# Mutating a minibinder against a DUF4440 domain protein

The starting design was a 68-residue minibinder whose first helix lay against its target, a DUF4440 domain-containing protein from Actinomycetes. All structures came from modelling, and the effects on binding were predicted by scoring those interfaces, not measured.

Target sequence: MTPTADRQCIQNRRIANTSRTLSSRRRRRTNRLEQDMTSHTTTTADAVAVVNAYGKALAAEDRAAIVALYAEDAEIIPENLPSLRSSAAIEAFYIATFNEINMQVTLQVKSAEVHDKFAVVRSEQPVMVTAKADGARIPSYFRELFVLRNTSAGWRICNYMFSQSPGQAETPA

Starting binder sequence: MSERELEKLADIIWLQYKIFILRAKERQYLQYKSQGGNEELVEVAKENFEAAYDRVREQLERIIEKYQ

Co-folded model of the target and the binder:
């Protein structure tokens, strides 16, 4: 058995804070032009922050944090499995993954674009996968595509697709 | 869904994955075998196929034992 498939299950996360902060009629009226210009940068940064939170939760094996980053109607498209919908199926996917492997990973965002209420974020990076059955360490390289939707509760992952590739070998830690 | 039901679903998802891998390794082995001309590749592919078969069997046995 190889951990390769487990890696394909791997990458999701949740924005850490879903509290209402409010809307444009808030406090910041005096610097509205500056806020408007930085709003695109801040909005993109917020979507990227969700992907970064996903990577941290993945490395920490924090299933609950990962599930919380998905929209309720989300889809994960794993390499080598049928697409998974429903919160239960997505949660079970991470249960299966964390039963089998640990991952040393820091997601490396390569591009991020925001279009109205949607963001597309691409990451790819080395991942060290450790099989829990025997401790085998498998240097891997994973590519991810995240589509996020900006909801009233913040950015949420609505489609997540990943694959392993023979990209750069991970540099030894 | 209860934690036990989630765990069962997780084990089934994992079995599906292992079956997918088994089918991929079988195809690779059969391709190299039919092409001929590189016995080392054929032997490695055969070993990978046999290992994948064992992984499927092991997961199925775990499910049967765990959920009887």
């Amino acid at each position: 058995m190889t951990p390769t498939a487990d890696r394909q299950c791997i990458q999701n996360r949740r924005i850490a804070n879903t509290s209402r902060t409010l809307s444009s009629r808030r406090r910041r009226r005096t610097n509205r032009l500056e806020q408007d210009m930085t709003s695109h940068t801040t909005t993109t940064a917020d979507a990227v922050a969700v992907v970064n939170a996903y990577g941290k939760a993945l490395a920490a094996e924090d299933r609950a944090a990962i599930v919380a980053l998905y929209a309720e109607d989300a889809e994960i498209i794993p390499e080598n499995l049928p697409s998974l919908r429903s919160s239960a199926a997505i949660e079970a996917f991470y249960i299966a993954t964390f039963n089998e492997i640990n991952m040393q990973v820091t997601l490396q965002v390569k591009s991020a674009e925001v279009h109205d209420k949607f963001a597309v974020v691409r990451s790819e990076q080395p991942v060290m996968v450790t099989a829990k059955a025997d401790g085998a360490r498998i240097p891997s390289y994973f590519r991810e595509l995240f589509v996020l939707r900006n909801t009233s509760a913040g950015w949420r992952i609505c489609n997540y697709m990943f694959s392993q590739s023979p990209g750069q070998a991970e540099t030894p830690a | 869904m209860s934690e036990r039901e989630l765990e069962k679903l997780a084990d089934i998802i994992w079995l599906q994955y292992k079956i997918f891998i088994l089918r991929a390794k079988e195809r690779q082995y059969l391709q190299y075998k039919s092409q001929g001309g590189n016995e080392e590749l054929v032997e490695v592919a055969k070993e990978n196929f046999e290992a994948a078969y064992d992984r499927v069997r092991e997961q199925l046995e775990r499910i049967i034992e765990k959920y009887q």

The binder's Met1, Leu6, Leu9, Ala10 and Trp14 followed a helical stretch of the target from Ala88 to Glu100, where Trp14 made a hydrogen bond. Binder Ile13 reached target Leu81, Ala92 and Phe93, while binder Tyr17 and Phe20 met the loop around target Asn80. Binder Glu3 formed a salt bridge with target Arg63.

## A10I, Y17D and F20I

This mutant scored far below the starting design. Binder Ala10 had nestled against target Ala92, Ile95 and Ala96, with Tyr17 and Phe20 covering the Asn80 loop. The mutant could not be placed reliably, so its contacts were unknown. Crowding at position 10 and the loss of the aromatic rings were both possible causes.

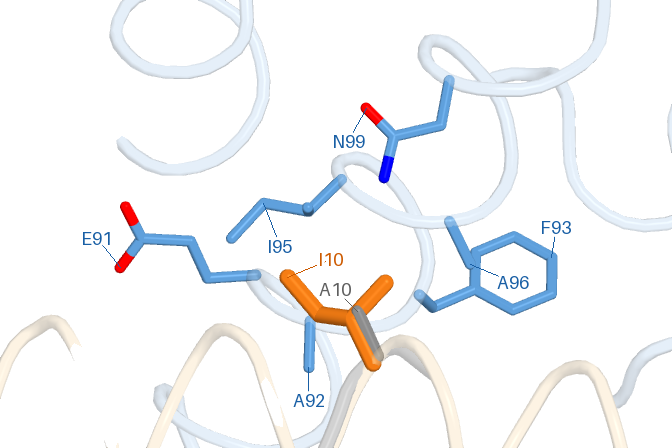
A10I overlaid on the earlier pose near target Ala92, Ile95 and Ala96, with the old side chain gray, the new one orange and target residues blue. Each close-up shows one of several predicted models, with close polar atoms joined by dashes; the discussion ignores those that don't recur across predictions.

## L9M, A10L and Q16I

Together, these mutations were expected to hurt badly. Binder Leu9 and Ala10 had shared target Ala92, while Gln16 only grazed target Leu81 and Pro82. No dependable binding position emerged. All the new side chains were hydrophobic, but a greasy residue still needs room, which leucine may have lacked at position 10.

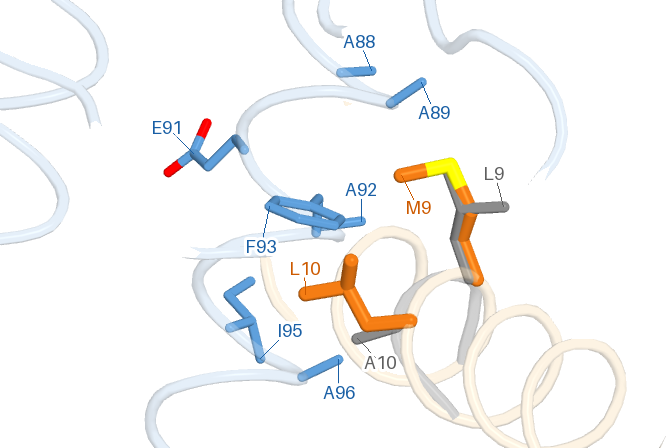
A10L and L9M overlaid on the earlier pose near target Ala92, Ile95 and Ala96.

## E3Q, L6M and I13K

The score fell far below that of the starting design, and the mutant's placement was uncertain. Binder Glu3 lost the charge that had paired with target Arg63, and Leu6, beside target Ala88, became more flexible. Lys13 brought a charge to the position facing target Leu81, Ala92 and Phe93. Burying it there would probably be costly, though this was not tested alone.

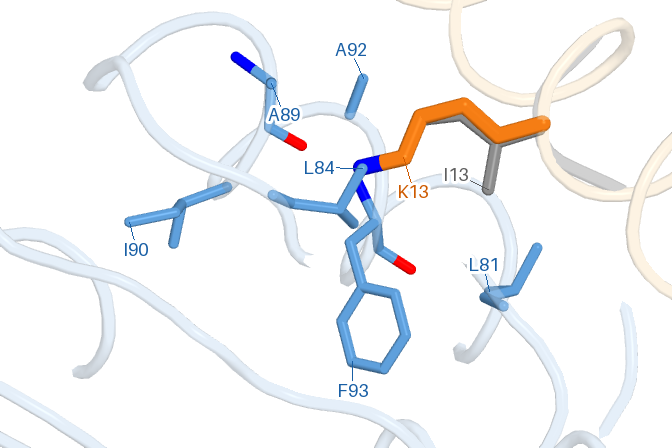
I13K overlaid on the earlier pose near target Leu81, Ala92 and Phe93.

## D11N, Y17L and F20K

This combination also scored far below the starting design. Binder Asp11 had no regular partner on the target, whereas Tyr17 had rested on target Asn80 and Leu81, and Phe20 on Asn80. Replacing both rings may have undermined the fit to that loop, but no trustworthy pose was available to check.

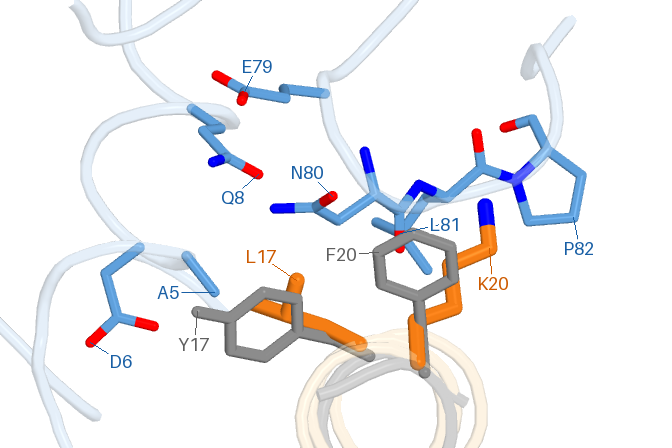
Y17L and F20K overlaid on the earlier pose near target Asn80 and Leu81.

## F20N

F20N scored above the starting design and became the running best. Binder Phe20 had simply leaned on target Asn80. Asn20 kept that contact and added a hydrogen bond to the backbone of Asn80. Loops often leave backbone groups available for bonding, so a short amide plausibly suited this spot better than a nonpolar ring.

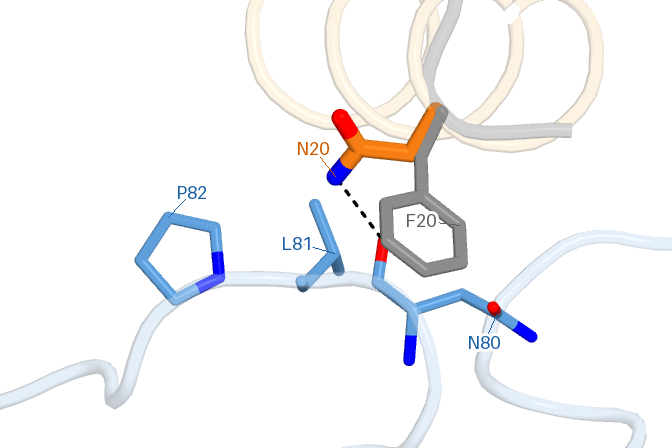
F20N beside target Asn80, Leu81 and Pro82.

## S2T, I21V and R23A

These mutations were expected to hurt, and the F20N design stayed ahead. Binder Val21 touched target Asn80 just as Ile21 had, and positions 2 and 23 made no lasting contact before or after. The contacts did not explain the drop.

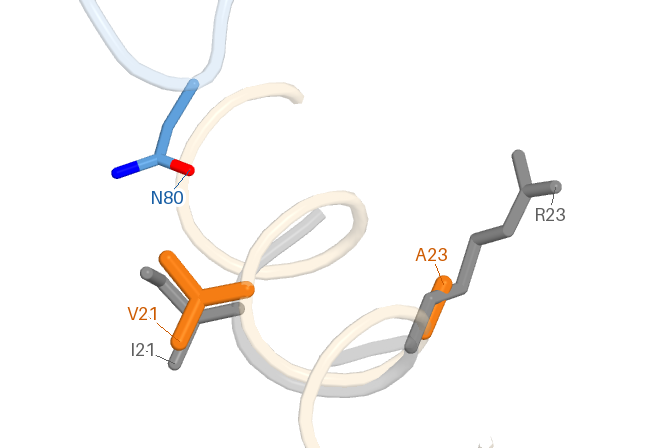
I21V and R23A, shown with target Asn80.

## A10N

Alone, A10N scored far below the running best. The methyl group of binder Ala10 had fitted against target Ala92, Ile95 and Ala96, and with asparagine there the binder had no reliable placement. The likely reading was that this tight, nonpolar site had little room for a larger side chain and little to offer an amide.

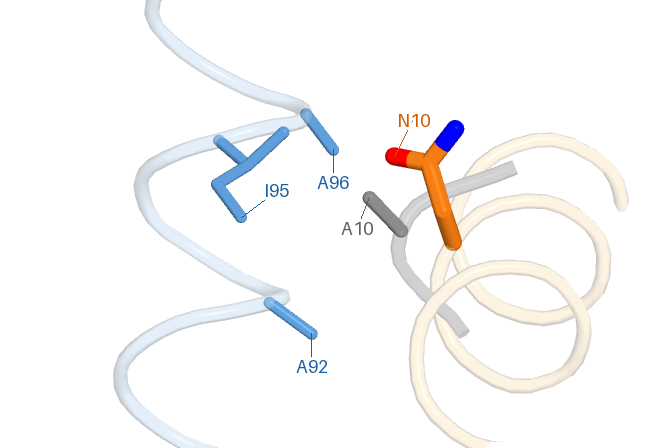
A10N beside target Ala92, Ile95 and Ala96.

## L9V, A10V and Y17D

A large penalty was predicted for this mutant, whose pose was uncertain. The binder's valines, which favor helices less than leucine or alanine, both fell at positions facing target Ala92, and Asp17 removed the ring beside target Asn80 and Leu81. Blame could not be divided, although every enlargement of Ala10 had now come with a steep drop.

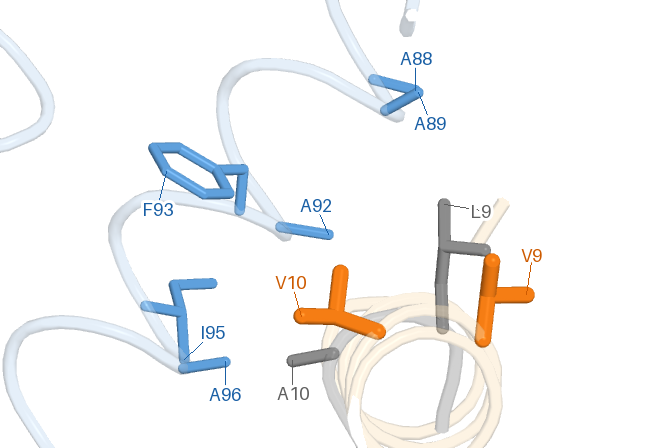
A10V and L9V near target Ala92, Ile95 and Ala96.

## E3Q, L6S and R62M

This mutant scored far below the running best. Binder Glu3 had paired with target Arg63, Leu6 had lain against target Ala88 and Glu91, and Arg62 had brushed target Glu100. The mutations removed complementary charges and much of the nonpolar surface at position 6. Any of these losses could have mattered, and the complex was too uncertain to distinguish them.

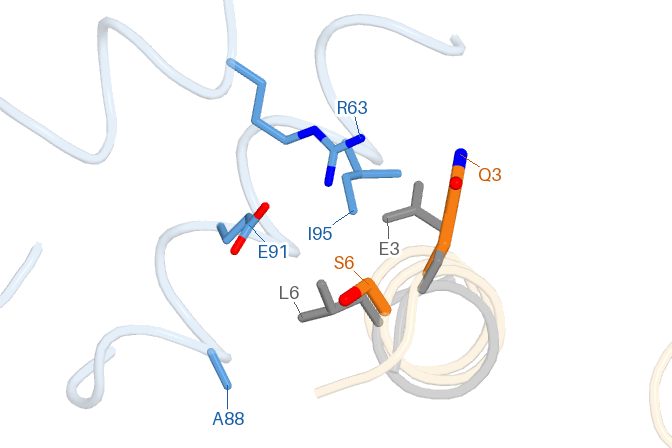
L6S and E3Q overlaid on the earlier pose near target Arg63, Ala88 and Glu91.

## L9E, Q16E and K18L

These mutations were expected to help, and they joined F20N in the running best. Binder Glu9 still touched target Ala92, Glu16 kept the contacts of Gln16 with target Leu81 and Pro82, and position 18 stayed out of the interface. Glutamate can rest its methylene groups on a surface while its charge faces water, which may explain why it was tolerated. The unchanged contacts did not account for the gain.

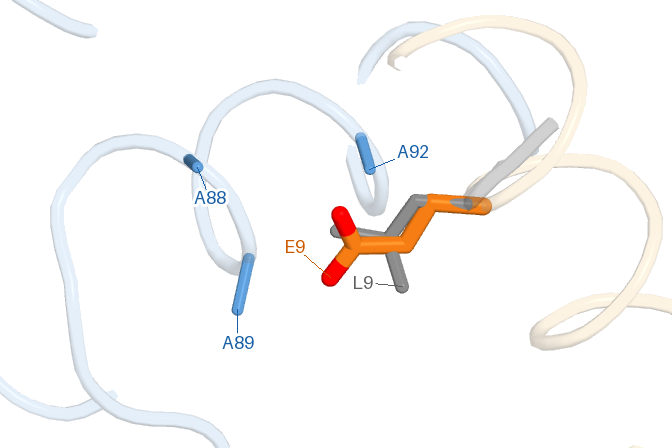
L9E near target Ala88, Ala89 and Ala92.

## Q28R, N48D and Q59K

This mutant scored above the running best and replaced it, carrying all three mutations forward. Binder Gln59, on the second helix, had no stable partner, but Lys59 formed a salt bridge with target Glu100. Positions 28 and 48 remained uninvolved.

Elsewhere, binder Glu7 gained a hydrogen bond to target Asn99, Trp14 gained contacts with target Ala96 and Ile101, and Ile21 slackened its contact with target Asn80. The new charge pair was a plausible source of the gain, but Q59K was never isolated.

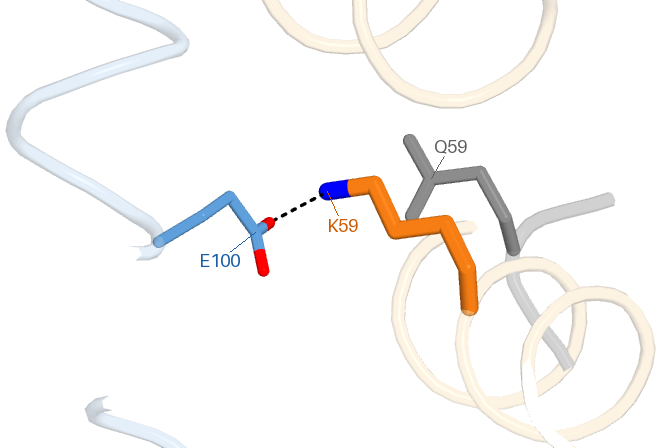
Q59K beside target Glu100.

## F49W

F49W scored about level with the running best and was not kept. Neither phenylalanine nor tryptophan at this position on the binder's second helix engaged the target, so the larger ring added nothing evident to the interface.

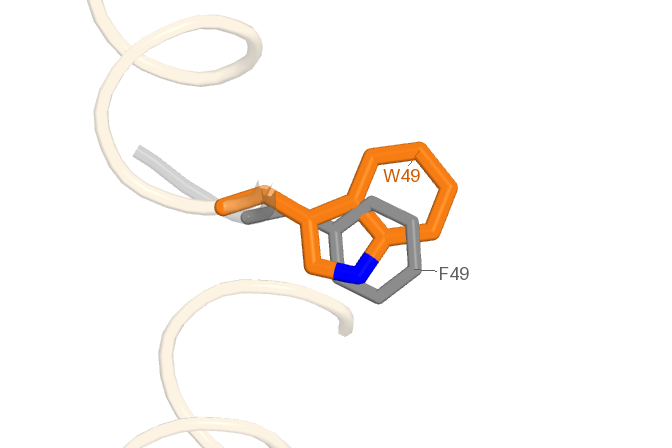
F49W, with no target residue close enough to draw.

## I21V

Little change was expected from I21V, and the running best stood. Binder Ile21 had only skimmed target Asn80, while in the mutant both Val21 and Asn20 settled against it. Extra contact thus did not guarantee a higher score. The result also hinted that S2T or R23A lay behind the earlier drop, although the background had since changed.

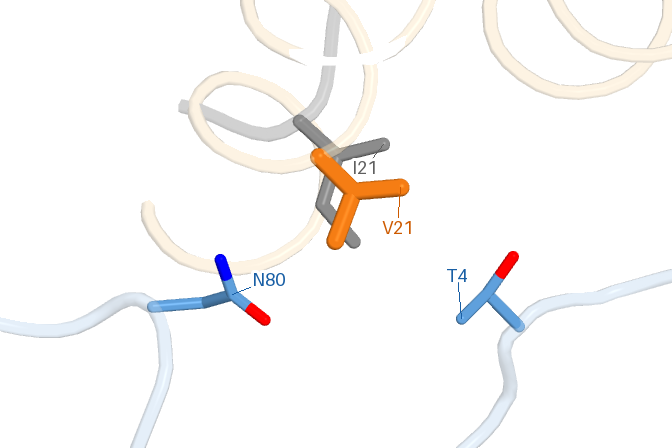
I21V near target Thr4 and Asn80.

## I13F, E16W and I21Q

Here the mutant scored far below the running best. Binder Phe13 kept target Leu81 and Phe93 but exchanged Ala92 for Leu84. Trp16 hardly reached target Leu81 and lost Pro82, which Glu16 had touched. Gln21 made no lasting contact, and binder Tyr17 lost its hold on target Asn80. The bulky rings may have pushed the helix off the loop, though neither was tested separately.

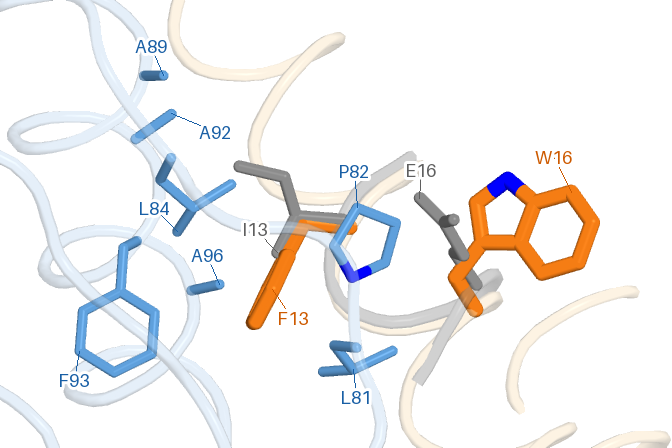
I13F and E16W near target Leu81, Pro82, Leu84, Ala92 and Phe93.

## W14N

W14N was expected to hurt severely and was dropped. Binder Trp14 had spanned target Ala96, Glu100 and Ile101, whereas Asn14 reached only Glu100. The hydrogen bond from binder Glu7 to target Asn99 also disappeared. The broad indole ring seemed to supply nonpolar coverage that a small amide could not, perhaps steadying neighboring contacts too.

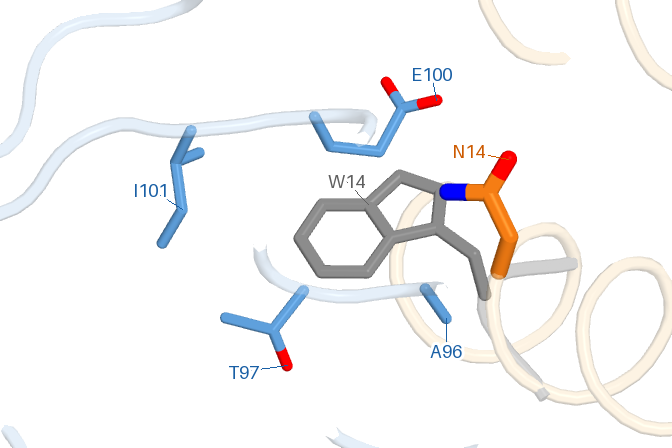
W14N near target Ala96, Glu100 and Ile101.

## N38S, R55A and L60K

The score stayed roughly even with the running best, which was retained. Binder position 38, in a loop, and positions 55 and 60, on the second helix, had no consistent target contact before or after. Binder Ile21 regained its contact with target Asn80 without evident benefit.

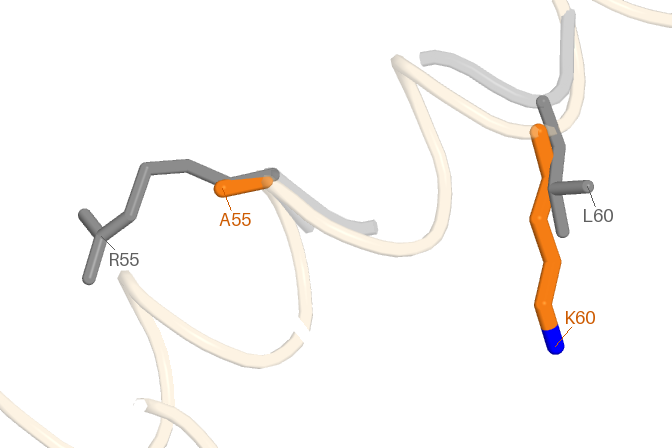
R55A and L60K, with no target residue close enough to draw.

## L60K

Alone, L60K was expected neither to help nor to hurt appreciably, and it was not kept. Binder Lys60, like Leu60, found no target partner, and Ile21 again touched target Asn80. Unlike its neighbor Lys59, this lysine made no salt bridge, a reminder that adjacent helical positions point in different directions.

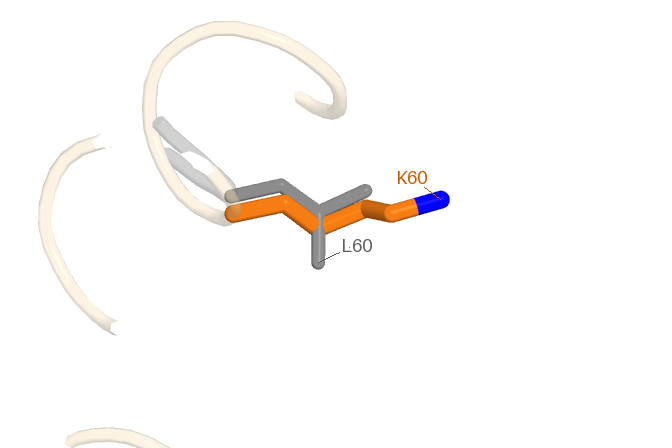
L60K, with no target residue close enough to draw.

## The final design

The overall best carried L9E, Q16E, K18L, F20N, Q28R, N48D and Q59K. It scored far above the start, and its interface was predicted with confidence.

Final binder sequence: MSERELEKEADIIWLEYLINILRAKERRYLQYKSQGGNEELVEVAKEDFEAAYDRVREKLERIIEKYQ

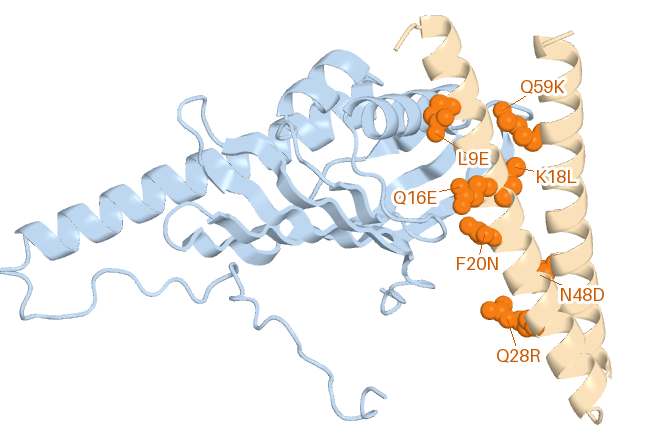
The final complex, with the target pale blue, the binder pale orange and side chains that differ from the start as orange spheres.

## What this target wanted from a binder

The predictions favored a helix fitted closely to the target's nonpolar patch. Single mutations gave the clearest support for a tiny Ala10 against target Ala92, Ile95 and Ala96, a broad Trp14 over target Ala96, Glu100 and Ile101, and a polar Asn20 bonding to the backbone of target Asn80. Binder Leu6, Ile13 and Tyr17 also looked worth preserving as aliphatic or aromatic contacts, though they were changed only in combinations.

Around this core, the favored design paired binder Glu3 with target Arg63, Glu7 with target Asn99, and both Lys59 and Arg62 with target Glu100. Glutamate was acceptable at binder positions 9 and 16. Binder Asp11 remained near the like-charged target Glu100, a possible repulsion never tested alone.

The predictions argued against enlarging binder Ala10 or swapping Trp14 for a small polar residue and, less directly, against charge at positions 13 and 17 or bulky rings at 13 and 16.